The binder covered a surface formed by a β-strand, the helix beside it and the surrounding loops on an SCP domain-containing protein from Actinomycetes. Every structure and outcome here reflects how a predictive model saw the interface, and none was measured in a laboratory.

Target sequence: MSGTPAFADDTDTVVALVNEEREAAGCSPVSVDDELTEAAQGHSRDQAERGEMGHEGSDGSRVGDRATEAGYRWSSVGENVASGTTSATRAMEMWMESSGHRENILNCKFQDIGVAQVDGYWTQDFGKPQ

Starting 65-residue minibinder: LIYTDPEEALEEARKLGGDGYVNLPEGYILYFDKNNFIVIKQGDTEVFDYKDDDALYFIEKILKQ

Predicted structure:
């Protein structure tokens, strides 16, 4: 992925859309966290390499393990995954159409977010720090 | 076997001690993992909580849909 204008804002667009939904629901906005972003990037890469969407990494890790490995100290973490599109708005639509994904996005106790996409495999990690 | 009371669900999941899970509405499951984290999962979404209050908050939101 080398085209800056075409992809410069795809994960930034997800964060903006998440915060629009959170504001409408009465939640505080989430802030991008570098450690959660690293965890999300690693998981999207793993999914893309395997051609398989899911929460379990090829090493048996789950979102909590990946967040801890990246250095994020958390009391709560949540994860949404999606695949089959490189469009941020489409991924966000897919998540908001699903009650489980929507409830993660609208969980007001989360303060931080990390988002990544690799070859159409999206990972959205939310966190409440310790 | 679908729990509709958050505290009863969490208490039952705790008694199972990671050897099983509790069913919640909307296809959610609730269990304790090997690290004693409270896990709530539905398909392609999952949440890990250290604290009962955080887990109860999320369960209550699910039930109040």
């Amino acid at each position: 992925m080398s085209g800056t204008p075409a992809f410069a804002d795809d994960t930034d667009t997800v964060v903006a859309l998440v915060n629009e939904e959170r504001e409408a629901a009465g939640c505080s906005p989430v802030s991008v966290d570098d450690e959660l972003t690293e965890a999300a990037q690693g998981h999207s890469r793993d999914q893309a390499e395997r051609g398989e969407m899911g929460h379990e990494g090829s090493d048996g890790s789950r979102v909590g393990d990946r967040a801890t490995e990246a250095g994020y100290r958390w009391s709560s973490v949540g994860e949404n995954v999606a695949s089959g599109t490189t469009s941020a708005t489409r991924a966000m639509e897919m998540w908001m159409e699903s009650s489980g994904h929507r409830e993660n996005i609208l969980n007001c106790k989360f303060q931080d977010i990390g988002v990544a996409q690799v070859d159409g495999y999206w990972t959205q990690d939310f966190g409440k720090p310790q | 076997l679908i729990y509709t009371d958050p505290e009863e669900a969490l208490e039952e999941a705790r008694k199972l001690g990671g050897d099983g899970y509790v069913n919640l509405p909307e296809g959610y499951i609730l269990y304790f993992d090997k690290n004693n984290f409270i896990v709530i999962k539905q398909g392609d979404t999952e949440v890990f909580d250290y604290k009962d209050d955080d887990a109860l908050y999320f369960i209550e939101k699910i039930l109040k849909q």

Each candidate was made from, and compared with, the best design so far, called the parent sequence. All changes were in the binder.

The first candidate carried Y50R in a loop and K61R in the second helix. The starting design had no reliable placement, so neither old residue had assignable contacts. The pair was predicted to be deleterious. The binder remained unplaced, leaving no structural explanation.

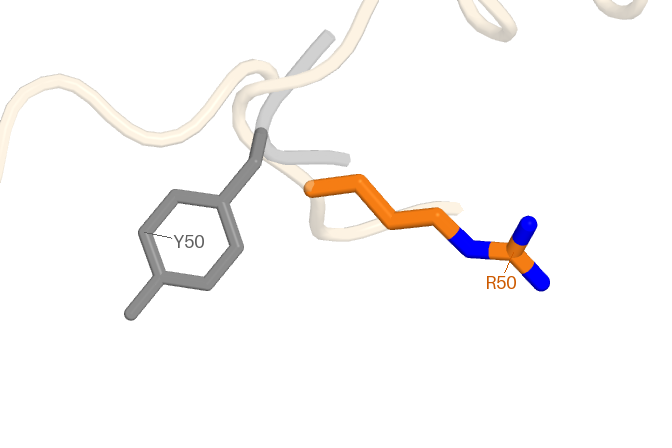
Y50R, with the old binder laid onto the new pose and no target residue near enough to draw; close-ups show old side chains gray, new ones orange and target residues blue. In every panel, a dashed line is a polar contact in that particular model; the text follows the consensus of the predictions, so the two can differ.

K41E and D49F altered the third and fourth strands, again with no old contacts to go on. By the model, this candidate was far more likely to bind, and it became the parent sequence. Glu41 formed a salt bridge with target Arg62, Phe49 lay against target Ser76, and the fourth strand paired with the target's strand. Charge complementarity, added packing or both may have settled the binder.

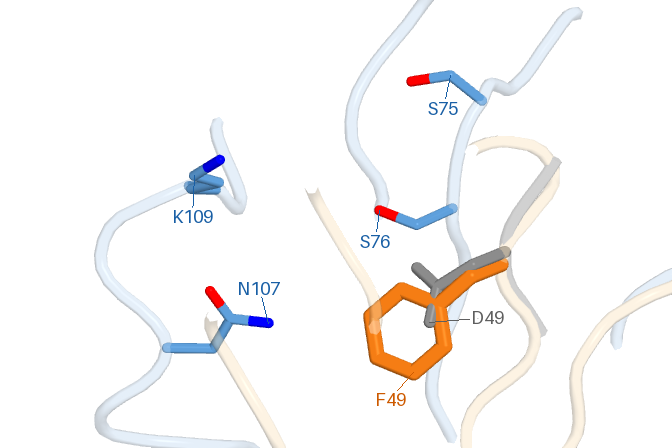
D49F beside target Ser75, Ser76, Asn107 and Lys109.

Next came V47S and K51S, where the valine had rested on target Gly78 and the loop lysine had grazed target Ser75. The result was computed to be strongly unfavorable. Ser47 hydrogen-bonded to target Asn104, while Ser51 stayed marginal. The new bond perhaps compensated poorly for nonpolar cover over the glycine.

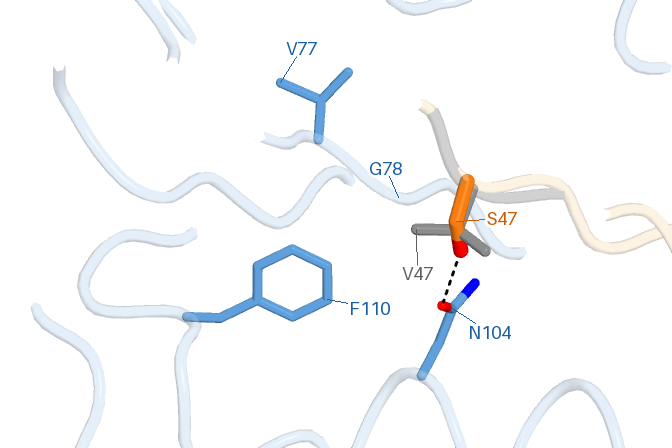
V47S among target Val77, Gly78, Asn104 and Phe110.

V47S was then paired with F37Y, at a third-strand ring that leaned on target Trp74. Binding was less likely, by the model. Tyr37 kept that contact, and Ser47 again reached target Asn104. Suspicion fell on the shared serine, though it was never tested alone.

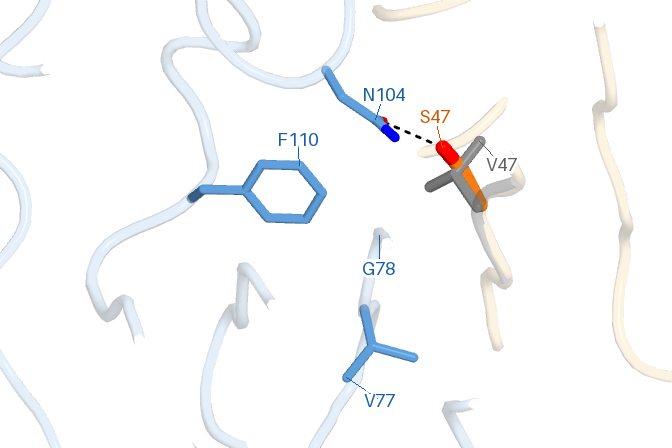
V47S near target Gly78 and Asn104.

Y28L and E46P replaced a second-strand tyrosine bonded to the backbone of target Ser99 and Gly100, and a fourth-strand glutamate that bridged to target Arg62 and paired with the backbone of target Glu79. They were predicted to be severely deleterious, and the binder lost its defined position. Proline lacks an amide hydrogen and plausibly disrupted strand pairing, although the tyrosine's loss could have contributed.

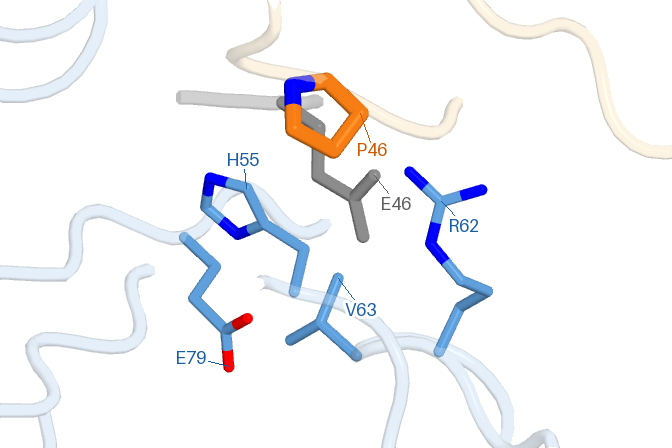
E46P with target His55, Arg62, Val63 and Glu79.

T45R and E46H changed that glutamate and the adjacent threonine, which nestled against target Gly100 and His101 amid several hydrogen bonds. The model judged binding far less likely and could not dock the candidate reliably. Arginine may have been too bulky, and histidine gave up the charge that suited target Arg62.

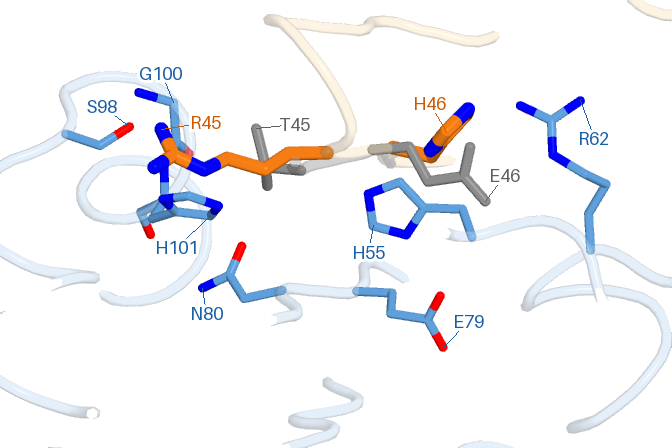
T45R and E46H laid onto the earlier pose, near target His55, Arg62, Gly100 and His101.

In the third strand, F37K and Q42D replaced the ring on target Trp74 and a glutamine bonded to target Ser99 and Gly100. The prediction was neutral, and the parent sequence stayed. Lys37 found no lasting partner and Asp42 only brushed target Gly100, suggesting that neither original contact was essential.

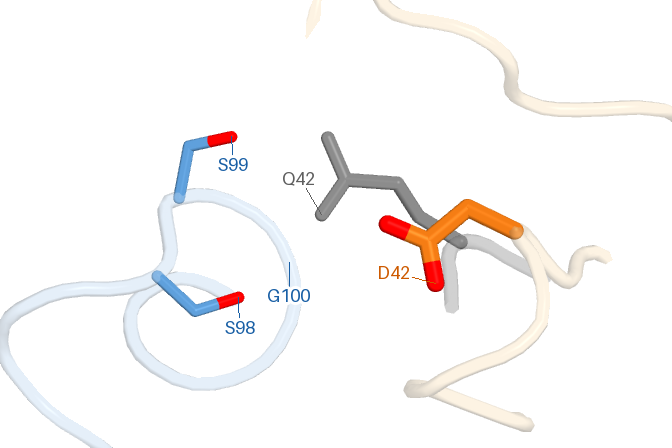
Q42D beside target Ser98, Ser99 and Gly100.

D44P and T45E altered a loop aspartate lying on target Met53 and the threonine against target His101. This combination was computed to be highly unfavorable. Pro44 retained backbone bonds to target His55 and Val81, while Glu45 extended to target Glu103 and Asn104. Crowding two acids together, or stiffening the loop, may have been costly.

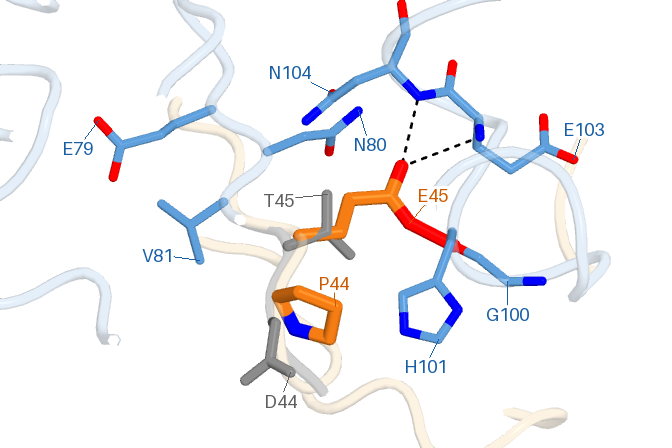
T45E and D44P among target Val81, His101, Glu103 and Asn104.

Y50R and K61R returned on the current parent sequence, where Tyr50 paired with the backbone of target Ser75 and Lys61 skimmed target Glu103 and Leu106. They were predicted to be beneficial and were carried forward. Arg50 kept the pairing and added packing and a hydrogen bond at target Trp74, while Arg61 formed a salt bridge with target Glu103. Changes that had hurt the starting design apparently needed a seated binder to help.

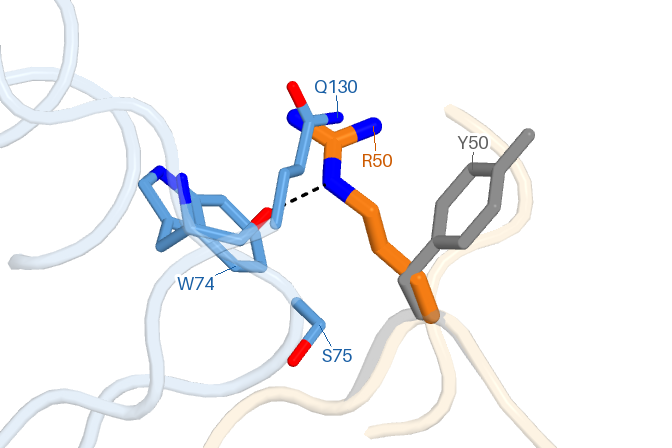
Y50R with target Trp74, Ser75 and Gln130.

In the second helix, D54T and Y57V replaced an aspartate bridging target Lys109 and Lys128 and a tyrosine resting on target Asn107 and Lys109. By the model, binding became far less likely. Neither new residue held a contact, so the helix had probably lost an anchor.

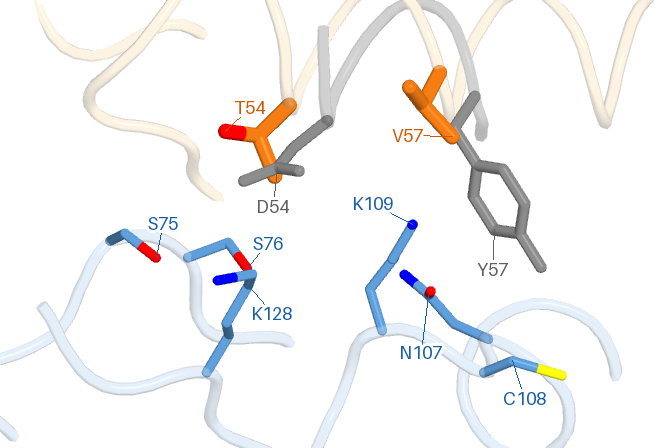
D54T and Y57V near target Asn107, Lys109 and Lys128.

D44Q and F48N changed the aspartate against target Met53 and Val81, and a fourth-strand ring lodged among target Arg62, Val63 and Trp74. The computed effect was strongly unfavorable, with no dependable placement. A small polar amide would probably fill the ring's site poorly, but the two changes could not be separated.

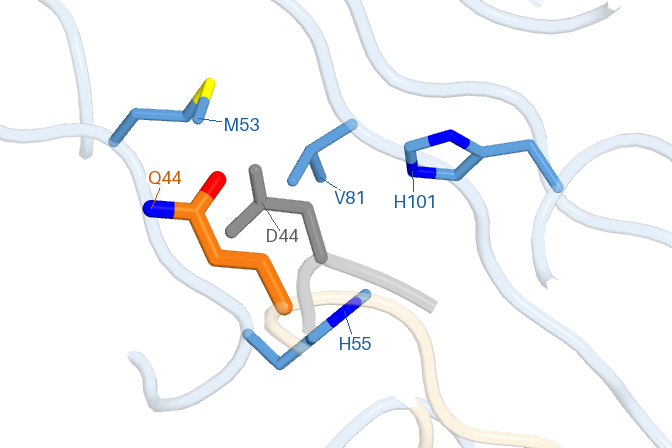
D44Q laid onto the earlier pose, beside target Met53, His55, Val81 and His101.

E41R reversed the charge facing target Arg62, and F58I replaced a helix ring touching target Glu103. Together they were predicted to be deleterious. Ile58 still met target Glu103 and added Asn107, but Arg41 now sat close to target Arg62, which also lost its bond to binder Tyr31. Repulsion seemed the likelier cause.

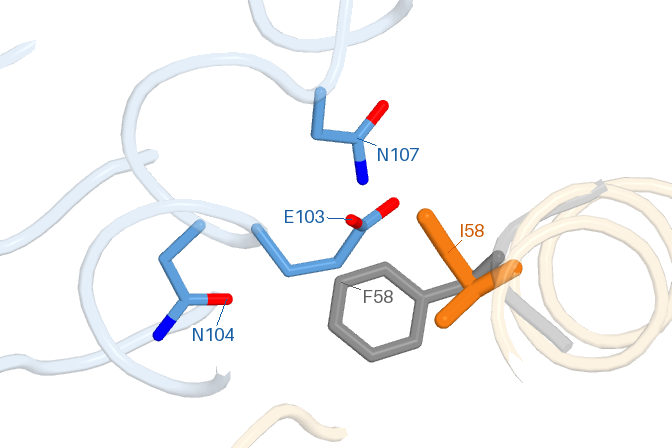
F58I with target Glu103, Asn104 and Asn107.

Another candidate combined Y28L and Y57V, at the tyrosines on target Gly100 and Asn107 respectively. It was computed to be unfavorable, and neither replacement kept a steady contact. The penalty was milder than when these changes accompanied E46P or D54T, hinting that those partners had done harm of their own.

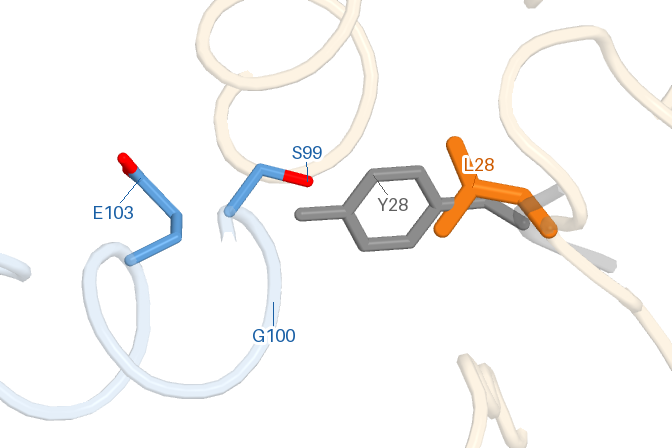
Y28L near target Ser99, Gly100 and Glu103.

F37L and K51Y revisited the ring on target Trp74 and the lysine at the edge of target Ser75. The model found binding about equally likely, and the parent sequence was retained. Leu37 and Tyr51 lay against those same residues, so both positions appeared tolerant.

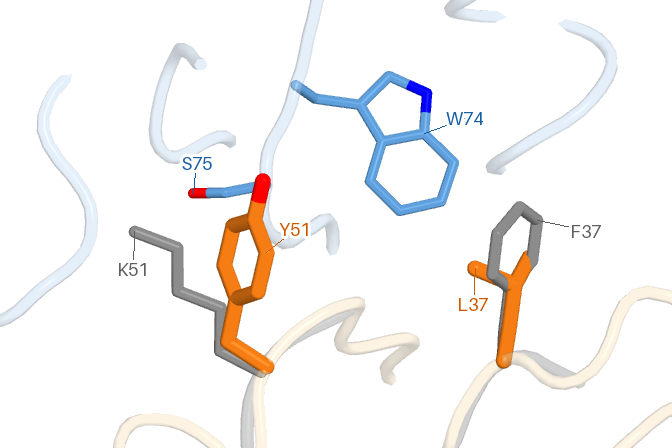
F37L and K51Y beside target Trp74 and Ser75.

Y31I and Q65M replaced a second-strand tyrosine hydrogen-bonded to target Arg62 and the terminal glutamine bonded to target Glu103. The predicted effect was deleterious. Ile31 had no stable contact, while Met65 rested on target Ser99 and Glu103. Nonpolar packing presumably did not repay two lost bonds to charged residues.

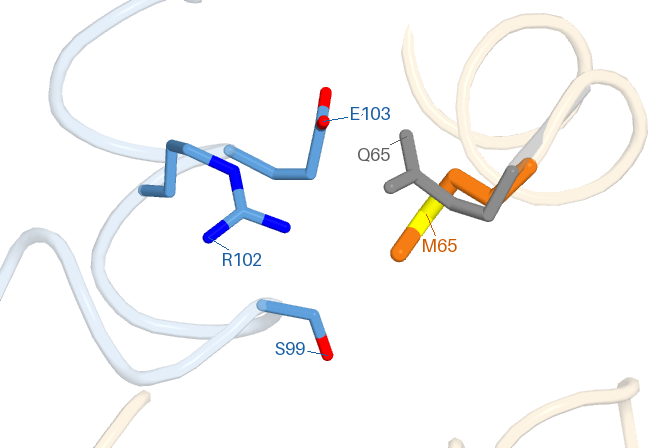
Q65M with target Ser99, Arg102 and Glu103.

T45I and R50E altered the threonine bonded to target His101 and the arginine on target Trp74. This candidate was less likely to bind, by the model. Ile45 preserved the packing but lost the bonds to target His101, and Glu50 traded target Trp74 for a bond to Gln130. Either loss could have been responsible.

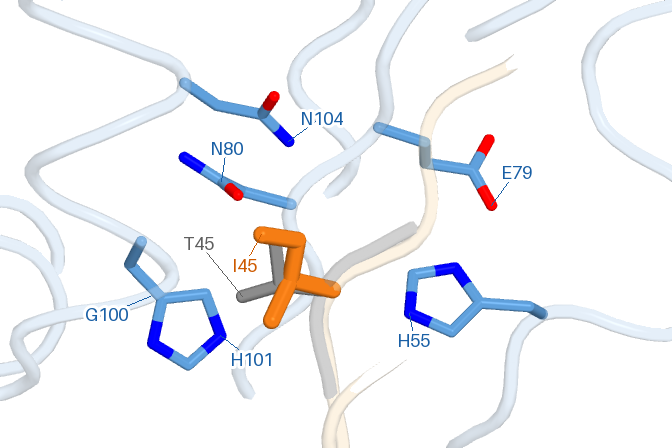
T45I among target His55, Gly100, His101 and Asn104.

With T45D and V47Y, the same threonine changed alongside the valine over target Gly78. The pair was computed to be very unfavorable. Asp45 still bonded to target His101, but Tyr47 reached target Gly100, Glu103 and Asn104, and binder Tyr28 lost its hold on target Ser99 and Gly100. The added ring may have displaced it.

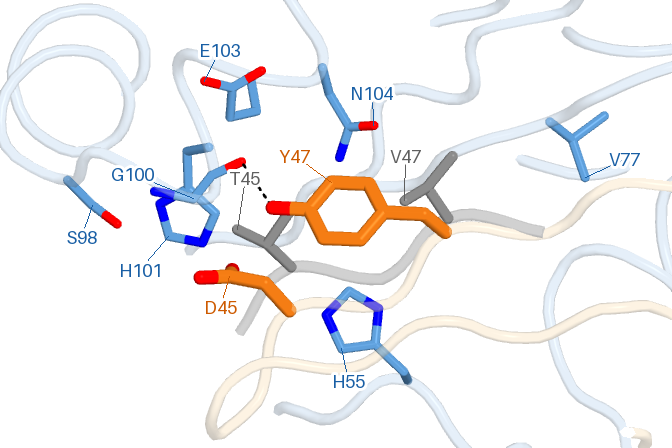
T45D and V47Y near target Gly100, His101, Glu103 and Asn104.

E46N and F58N put amides in place of the glutamate bridging to target Arg62 and the ring on target Glu103. They were predicted to be deleterious. Asn46 maintained strand pairing without the salt bridge, and Asn58 made only glancing contact, suggesting that backbone bonds could not make up for the lost side-chain interactions.

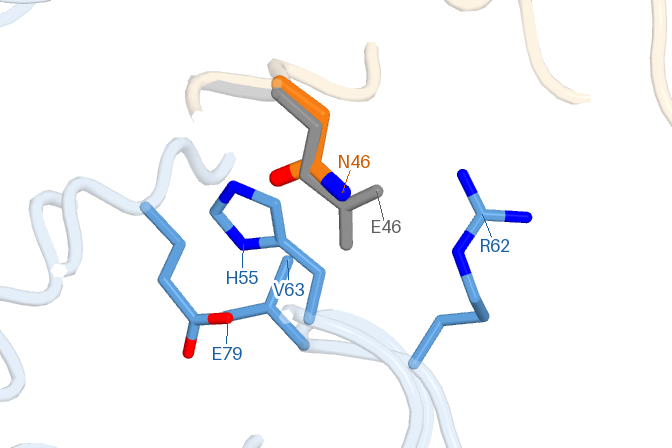
E46N beside target His55, Arg62, Val63 and Glu79.

T45Q and Y57R changed the threonine at target His101 and the tyrosine on target Asn107 and Lys109. Binding was far less likely, by the model. Gln45 bonded to target Asn104 instead of His101, while Arg57 approached target Lys109, whose salt bridge to binder Asp54 disappeared. Repulsion and a poorer fit at position 45 may both have contributed.

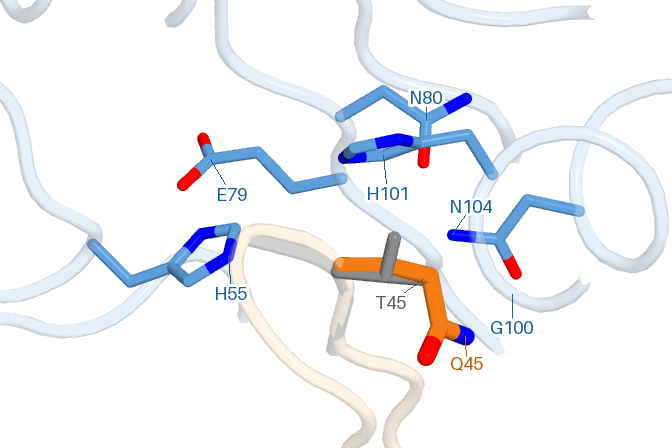
T45Q with target His55, Gly100, His101 and Asn104.

The best design carried K41E, D49F, Y50R and K61R, and by the model it was far more likely to bind than the start, with a confidently predicted interface.

Final sequence: LIYTDPEEALEEARKLGGDGYVNLPEGYILYFDKNNFIVIEQGDTEVFFRKDDDALYFIERILKQ

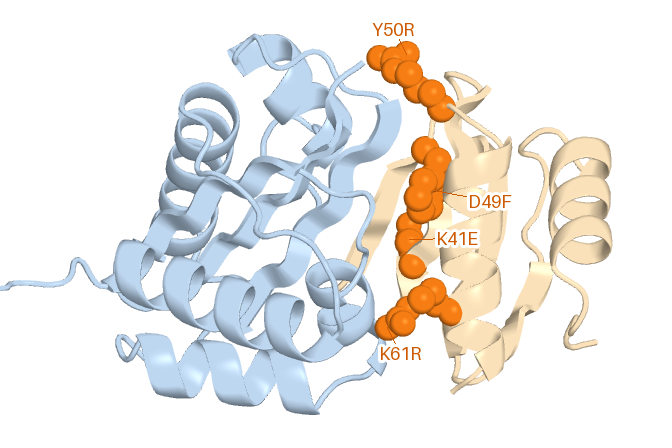
The final complex, with the target pale blue, the binder pale orange and side chains that differ from the start as orange spheres.

The predictions favored a binder whose residues 44 to 50 paired, backbone to backbone, with target Val81, Glu79, Val77 and Ser75. Because changes came in pairs, individual preferences remained inferences. Along that stretch they pointed to a small hydroxyl-bearing threonine at 45, a compact nonpolar valine at 47, phenylalanines at 48 and 49, and arginine at 50. Around it they favored matched charges: acids at binder 41 and 46 for target Arg62, an acid at 54 for target Lys109 and Lys128, and arginine at 61 for target Glu103. Binder Tyr28, Tyr31, Tyr57 and Phe58 seemed worth keeping, whereas positions 37, 42 and 51 accepted some substitutions. The model disfavored designs with proline in or beside the pairing strand, larger or charged residues at 45, small polar residues at 47 or 48, or positive charge facing target Arg62 or Lys109.